The starting design was a nanobody set against a largely helical surface of a DUF3135 domain-containing protein from Motiliproteus.

Target sequence: MDISQKMSPRQQATLSTLIRRFNQERLPRIQAMQVRVHQGELLGEIELQYLERVIRDLRRNQAKALGNPRFEALLSKVVALYVDVTDKALENERAFRQR

Starting nanobody: DVQLVESGGGLVQPGGSLRLSCAASGDTDSFDIMGWYRQAPGKQRELVATIFDSGITIYADSVKGRFTISRDNAKNTVYLQMNSLRPEDTAVYYCNAIRLDEDTPIKHYWGQGTLVTVSS

Computed backbone of the complex, before any changes:
Amino acid sequence: MDISQKMSPRQQATLSTLIRRFNQERLPRIQAMQVRVHQGELLGEIELQYLERVIRDLRRNQAKALGNPRFEALLSKVVALYVDVTDKALENERAFRQR
Amino acid sequence: DVQLVESGGGLVQPGGSLRLSCAASGDTDSFDIMGWYRQAPGKQRELVATIFDSGITIYADSVKGRFTISRDNAKNTVYLQMNSLRPEDTAVYYCNAIRLDEDTPIKHYWGQGTLVTVSS
């Protein structure tokens, strides 16, 4: 019970709002960054700080994934996107500096 | 200067099992998020499983029910128990670790990979 605490109706509504806002606002922005880095673009400091804020926020809310398939799917997608975008951005930066 | 070293790959028949290990060395601090990725020839690298320092796990749909990720925080080691292996699981498996220090930019690290071949 202490690992997978039941969520109250208020907690469930908060989670649904979090998932909806993330899918509507943050996810498209990160996916656009993904397209850009795979085209060879660099990311600026503001964009990197944004990605860091996103992954930190998700980590703070990770316990909400217990027993909630929608939030689990969101976590999976965001972790994979974060790793892909930051890894490719670093690769692009190294290639640029070697020019 | 963190090094991740994977082990446990090899050749196995369909339906078999393997246990992958990834040991971190260097810095004594623990990682916030660890995980396994895989890349088959001609395909993009994909997430297989992730485990948070809290013990919460997430899996790709293709491996749910067959693979189990776990970690030993005292050893800075993450494991992937792979059961009911299929030919489509053939890939190089990479360990990834992320550290979320509040005062520094987020860092993530890759191992060099371990080959898993599932074939008759």
């Amino acid at each position: 019970m202490d690992i997978s605490q039941k969520m109250s109706p208020r907690q469930q509504a908060t989670l649904s709002t979090l998932i909806r806002r993330f899918n509507q606002e943050r996810l498209p922005r990160i996916q656009a960054m993904q397209v850009r880095v795979h085209q060879g673009e660099l990311l600026g400091e503001i964009e990197l700080q944004y990605l860091e804020r996103v992954i930190r926020d998700l980590r703070r809310n990770q316990a909400k994934a217990l027993g909630n398939p929608r939030f689990e799917a969101l976590l999976s997608k965001v972790v994979a996107l974060y790793v892909d975008v930051t890894d490719k951005a670093l690769e692009n930066e190294r290639a640029f500096r070697q020019r | 200067d963190v090094q991740l070293v994977e082990s446990g790959g090899g050749l196995v028949q369909p339906g078999g099992s393997l246990r992958l290990s990834c040991a971190a060395s260097g810095d004594t601090d623990s990682f916030d998020i660890m995980g396994w990725y895989r890349q088959a020839p001609g395909k993009q690298r994909e997430l297989v499983a992730t485990i948070f320092d809290s013990g919460i796990t997430i899996y790709a749909d293709s491996v749910k029910g067959r693979f189990t990720i776990s970690r030993d925080n005292a050893k800075n080691t993450v494991y992937l128990q792979m059961n009911s292996l299929r030919p489509e699981d053939t890939a190089v498996y990479y360990c990834n670790a992320i550290r979320l220090d509040e005062d520094t930019p987020i860092k993530h690290y890759w191992g060099q990979g371990t080959l898993v071949t599932v074939s008759s």

Nothing here was made or assayed: all structures and binding effects are predictions. Residues are numbered sequentially along each chain, not by an antibody scheme.

The nanobody's CDR1 met the target's I55 and R59, CDR2 spanned R59 to S76, and CDR3 reached E52, R56 and Y82. Its framework also took part, with Y37 and W110 against the target's V83 and R45 forming a salt bridge to D87. Below, swapped residues are the binder's, and the residues they touch are the target's.

## Variant 1

I58R/L100E/I106W replaced three aliphatic side chains: I58 lay against E72, L75 and S76, L100 against R59, and I106 against E52, R56 and Y82. The set was computed to be strongly unfavorable. No reliable binding arrangement emerged, perhaps because charge and bulk disrupted close packing.

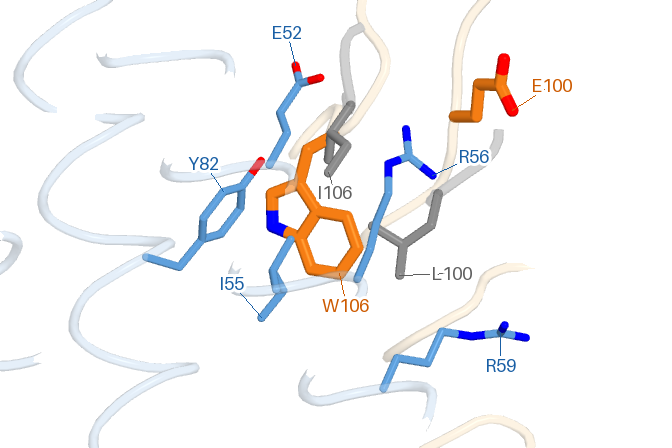
I106W and L100E overlaid on the earlier pose near E52, R56, R59 and Y82, with old side chains gray, new ones orange and target residues blue. The close-ups each come from a single predicted structure, whose polar contacts are dashed; some don't hold up in repeat predictions, and the text doesn't count them.

## Variant 2

In I56R/T57A, the old I56 rested on Q62, A63 and L66, while T57 grazed E72. This pair was also computed to be highly unfavorable. The arginine turned toward E72, A57 had no stable partner, and the binder's S54 lost its hydrogen bond to Q62. Abandoning the nonpolar patch probably cost the most.

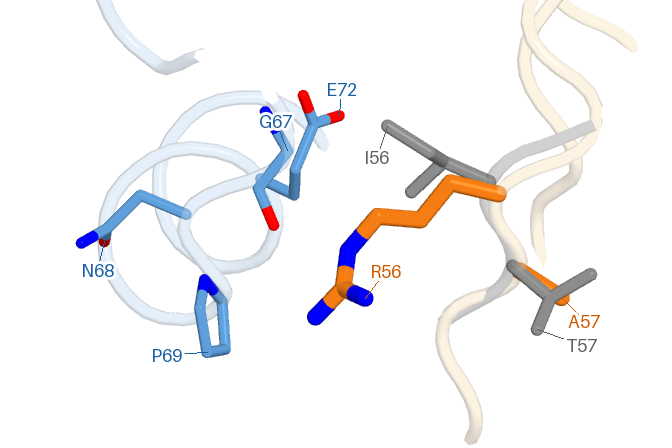
I56R and T57A near P69 and E72, with the old binder overlaid on the new pose.

## Variant 3

D32Y/L100R changed two neighbors of the target's R59, one of them, D32, its salt-bridge partner. The computed effect was very unfavorable. Y32 hydrogen-bonded to R59 and R100 reached E52, but the binder shifted and lost backbone bonds to E52 and R56. The longer side chains may not have fitted the original pose.

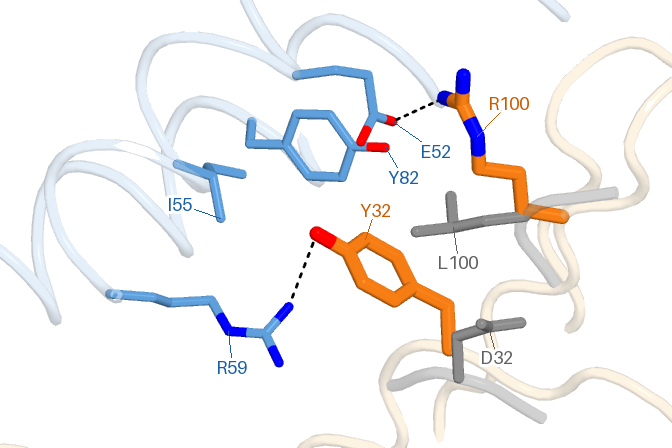
D32Y and L100R near E52 and R59, with the old binder overlaid on the new pose.

## Variant 4

D101N/E102D altered the CDR3 loop where D101's backbone bonded to R56 and E102 brushed it. The result was computed to be neutral, so the starting design stayed. Both new residues only skimmed R56, suggesting that the acid at 101 mattered little.

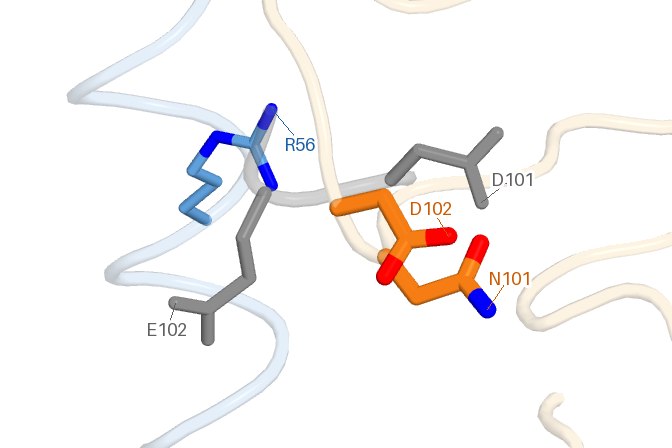
D101N and E102D beside R56.

## Variant 5

D32A/I58L removed D32's salt bridge to R59 and reshaped the side chain touching E72, L75 and S76. Computed to be favorable, this became the best design so far. A32 still touched R59, L58 kept E72 and L75, and the binder's F52 gained the target's L58. Better nonpolar fit may have outweighed the salt bridge, though neither swap was tried alone.

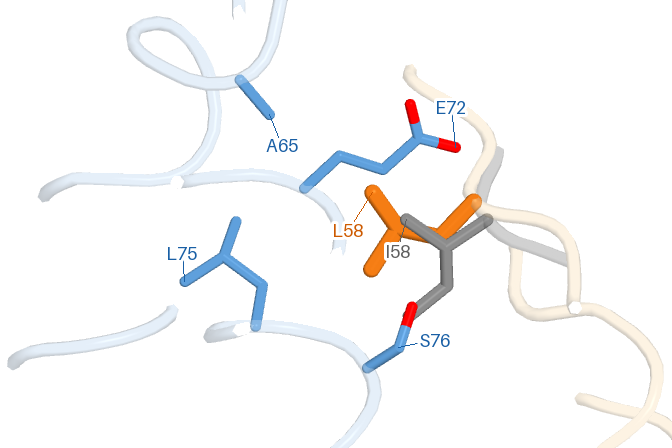
I58L among E72, L75 and S76.

## Variant 6

I98V/E102R shortened a side chain resting on Y82 and reversed a charge at the fringe of R56. The pair was computed to be unfavorable. V98 only grazed Y82 and V83, and R102 found no lasting partner. Valine was probably too short to pack well.

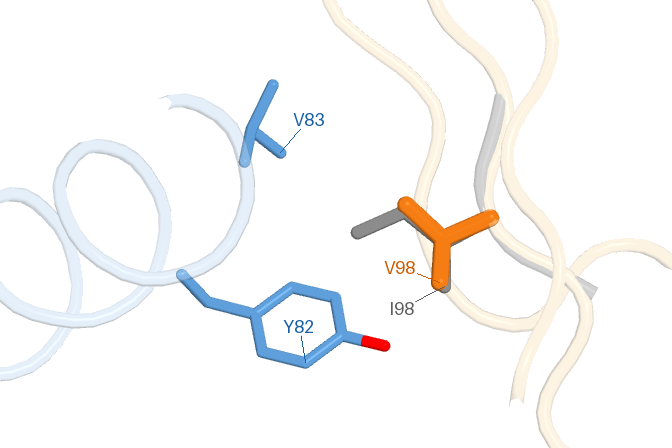
I98V near Y82 and V83.

## Variant 7

S54N/I106N put asparagine in place of S54, hydrogen-bonded to Q62, and I106, which lay against E52 and R56. The computed outcome was unfavorable. N54 kept its bond and N106 made one to Y82, but the backbone bond to E52 disappeared, as did the binder's I33 contact with I55. The new polar bond apparently did not repay those losses.

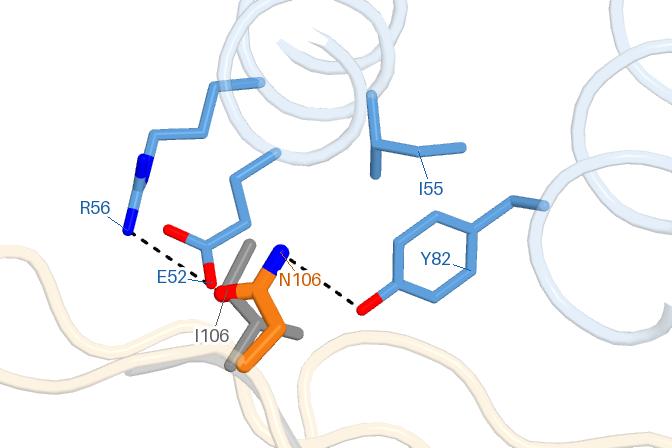
I106N among E52, R56 and Y82.

## Variant 8

I56T/I106L changed the isoleucines covering Q62, A63 and L66 on one side and E52 and R56 on the other. Together the swaps were computed to be unfavorable. T56 hydrogen-bonded to Q62 but left A63; L106 touched Y82 but gave up R56 and the backbone bond to E52. Either loss could be responsible.

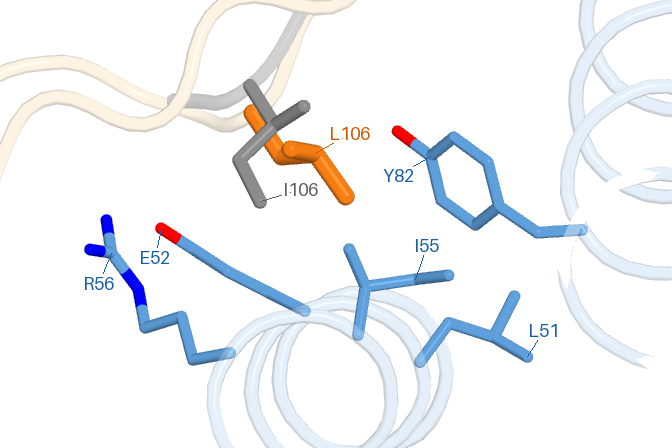
I106L near E52, R56 and Y82.

## Variant 9

Y59Q/L100Y/T104N replaced Y59, loosely near E72 and S76; L100, against R59; and T104, backbone-bonded to R56. This too was computed to be unfavorable. Y100 spread across I55, R56 and R59, but Q59 and N104 held no contacts, and the binder's D101 also lost its bond to R56. The ring may have unsettled the loop.

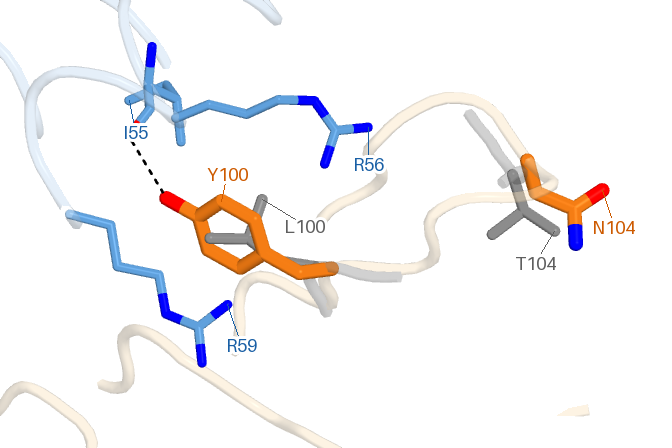
L100Y and T104N near I55, R56 and R59.

## Variant 10

S54G/D101I changed two hydrogen-bonding residues, S54 at Q62 and D101 at R56. The pair was computed to be favorable and was carried forward. G54 and I101 bonded to the same partners through their backbones. The binder's D53 gained a bond to Q62, and its F52 traded the target's L58 for R59. Glycine may have let CDR2 settle closer; the contacts do not reveal what I101 contributed.

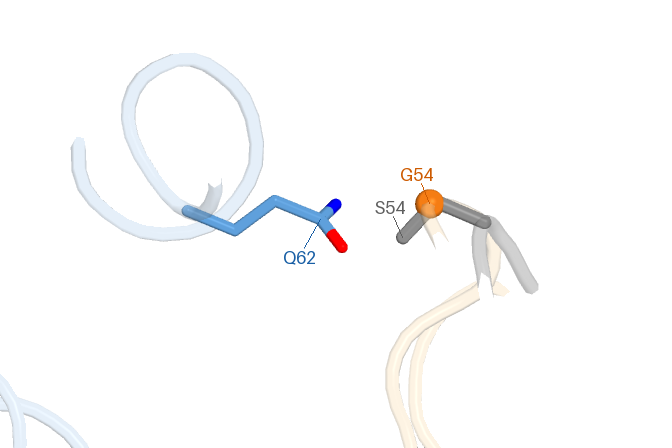
S54G beside Q62.

## Variant 11

I33V/P105I trimmed the side chain against I55 and replaced a proline that just reached E52. The change was computed to be unfavorable. V33 left I55 and only brushed V79, I105 stayed peripheral, and CDR3 lost some hold on R56. Reduced reach or a looser loop could explain it.

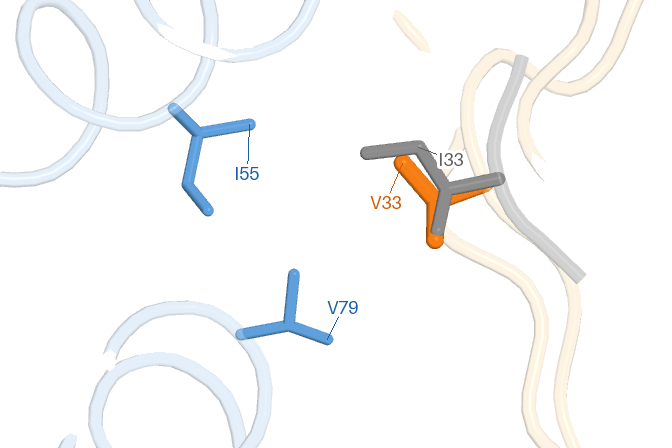
I33V near I55 and V79.

## Variant 12

G55H/L58N/I106L altered G55, at the edge of Q62; L58, against E72 and L75; and I106, against E52, R56 and Y82. The computed effect was severely unfavorable. H55 bonded to Q62, N58 bonded to S76, and L106 lay against Y82 and T86. However, the binder moved, breaking its framework's Y37 contact with V83 and R45 salt bridge to D87, which probably outweighed the new bonds.

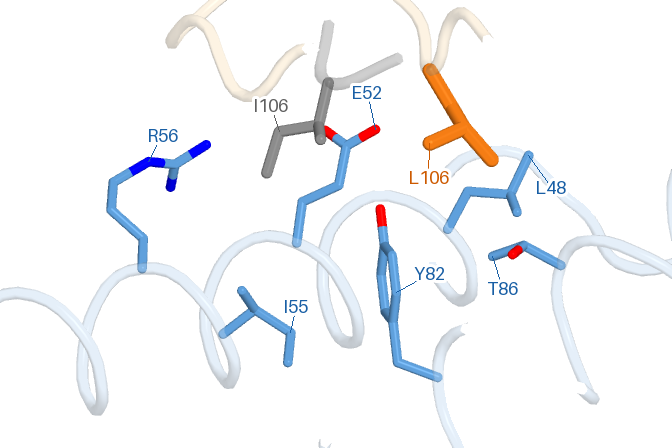
I106L near E52, Y82 and T86.

## Variant 13

F52Y/D53E/P105Y changed F52, nestled among R59, Q62, L75 and V79; D53, bonded to R59 and Q62; and the peripheral P105. The trio was computed to be strongly unfavorable, leaving no trustworthy pose. Even an added hydroxyl or methylene may crowd this site, although Y105 could share the blame.

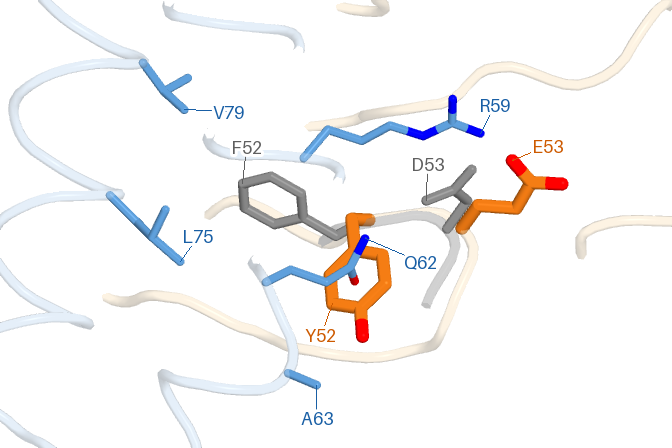
F52Y and D53E overlaid on the earlier pose near R59, Q62, L75 and V79.

## Variant 14

I33P/F52I/P105I removed F52's ring from the same site, replaced I33 against I55, and changed P105 near E52. Again the computed result was very unfavorable, with no dependable placement. Isoleucine may underfill the ring's space, and proline may distort CDR1.

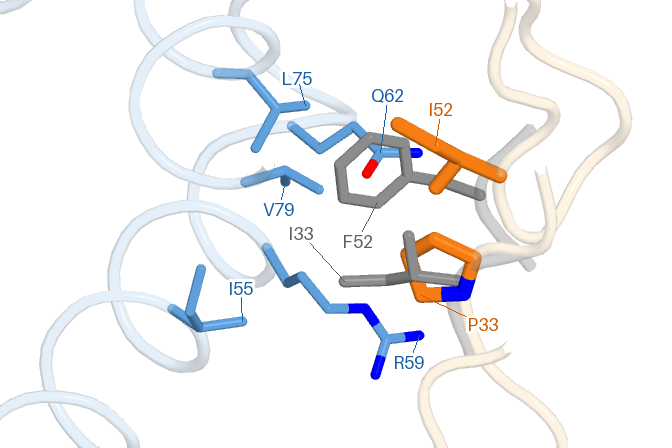
F52I and I33P near I55, R59, L75 and V79.

## Variant 15

D53L/I98L removed the acid bonded to R59 and Q62 and moved the branch of the side chain against Y82. These swaps were computed to be highly unfavorable. The binder's position became uncertain, plausibly because leucine can neither pair with arginine's charge nor accept side-chain hydrogen bonds.

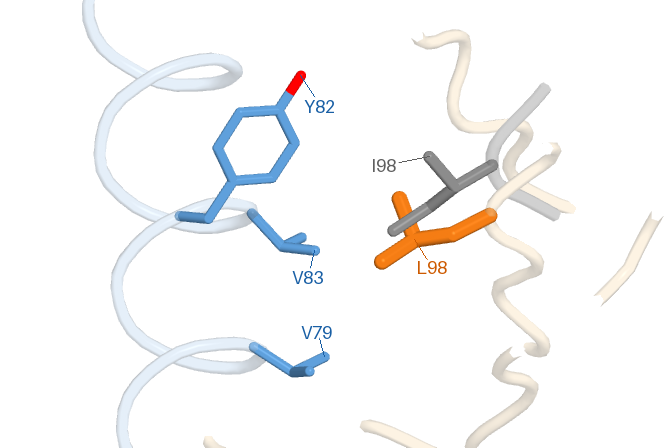
I98L near V79, Y82 and V83.

## Variant 16

I101P/I106V/K107S changed I101 and I106, backbone-bonded to R56 and E52 respectively, and K107, which lacked a partner. The computed effect was negligible, and the swaps were not kept. Both backbone bonds survived, V106 touched E52, I55 and Y82, and S107 stayed free. Position 101 seemed to work mainly through its backbone.

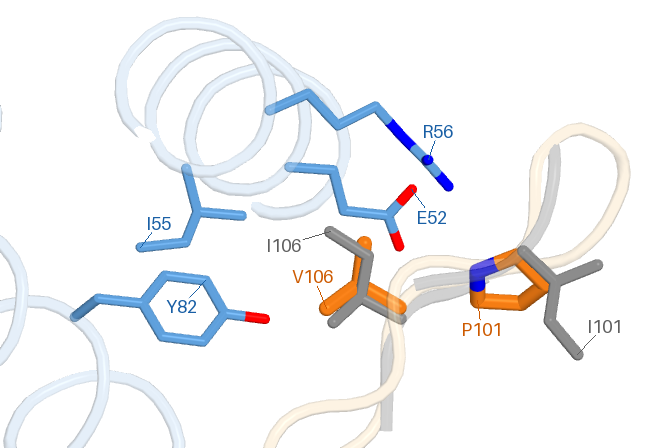
I106V and I101P near E52, I55, R56 and Y82.

## Variant 17

F31L/L100I/I106V replaced F31, which made no lasting contact; L100, against R59; and I106, against E52, R56 and Y82. The combination was computed to be favorable and became the best design so far. I100 covered I55, R56 and R59, V106 kept its backbone bond to E52, and both V106 and the binder's I98 gained I55. L31 stayed unengaged. Closer packing around I55 is the likely reason.

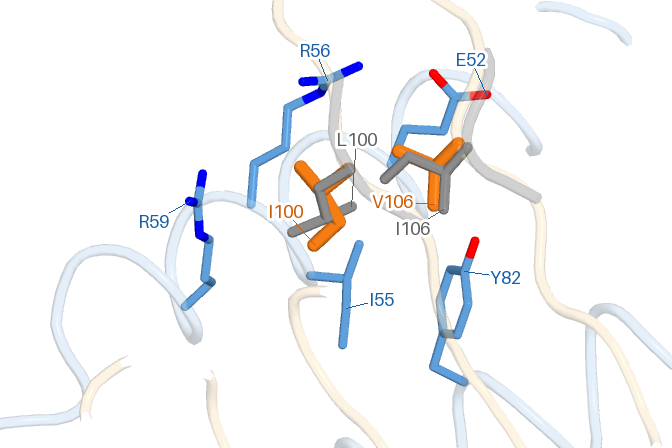
I106V and L100I near E52, I55, R56 and R59.

## Variant 18

D53N/I56V/I98V neutralized the acid bonded to R59 and Q62, and shortened I56, against Q62, A63 and L66, and I98, against I55 and Y82. The set was computed to be unfavorable. N53 kept Q62 but lost the salt bridge, V56 lost A63, and V98 only skimmed Y82. Each loss probably contributed.

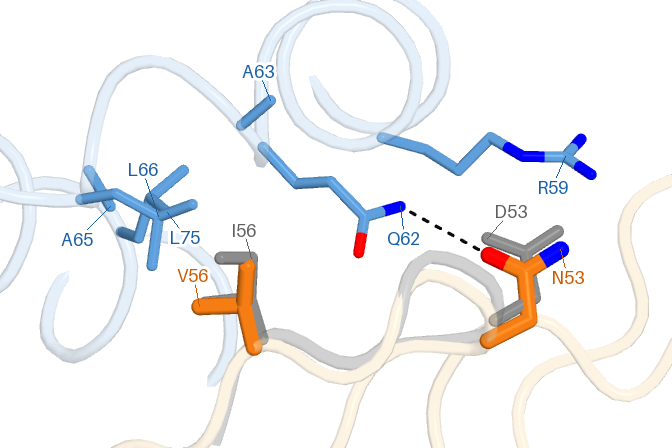
I56V and D53N near R59, Q62, A63 and L66.

## What the predictions favor

Variant 17 was the best overall, carrying F31L/D32A/S54G/I58L/L100I/D101I/I106V. It was computed to be far more favorable than the start, with a confidently modelled interface.

Final nanobody: DVQLVESGGGLVQPGGSLRLSCAASGDTDSLAIMGWYRQAPGKQRELVATIFDGGITLYADSVKGRFTISRDNAKNTVYLQMNSLRPEDTAVYYCNAIRIIEDTPVKHYWGQGTLVTVSS

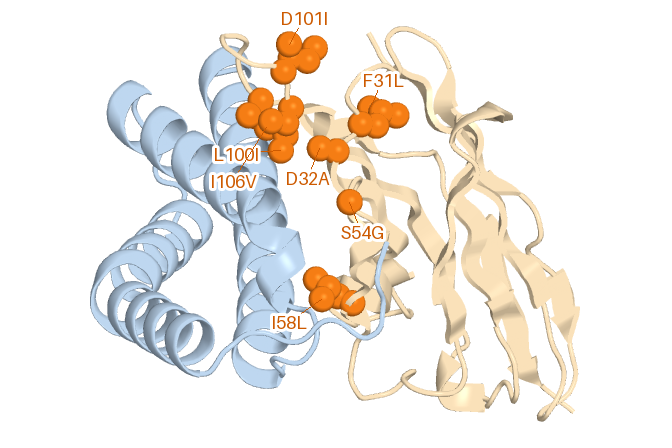
The final complex, with the target pale blue, the binder pale orange and the changed side chains as orange spheres.

Because swaps always came in groups, single-position preferences remain inferences. The predictions favor closely fitted nonpolar side chains: isoleucines at binder positions 33, 98 and 100 around the target's I55, valine or isoleucine at 106, isoleucine at 56 against A63 and L66, leucine at 58 against L75, and phenylalanine at 52 between R59 and V79.

They also favor keeping specific polar anchors: the binder's D53 paired with R59 and Q62, backbone bonds from G54 to Q62 and from CDR3 to E52 and R56, and the framework's R45 and W110 at D87. The acids at 32 and 101 appeared dispensable. They argue against shortening the isoleucines at 33, 56 and 98, altering F52 or D53, putting charge or large rings at 100 and 106, and trading nonpolar packing for extra hydrogen bonds.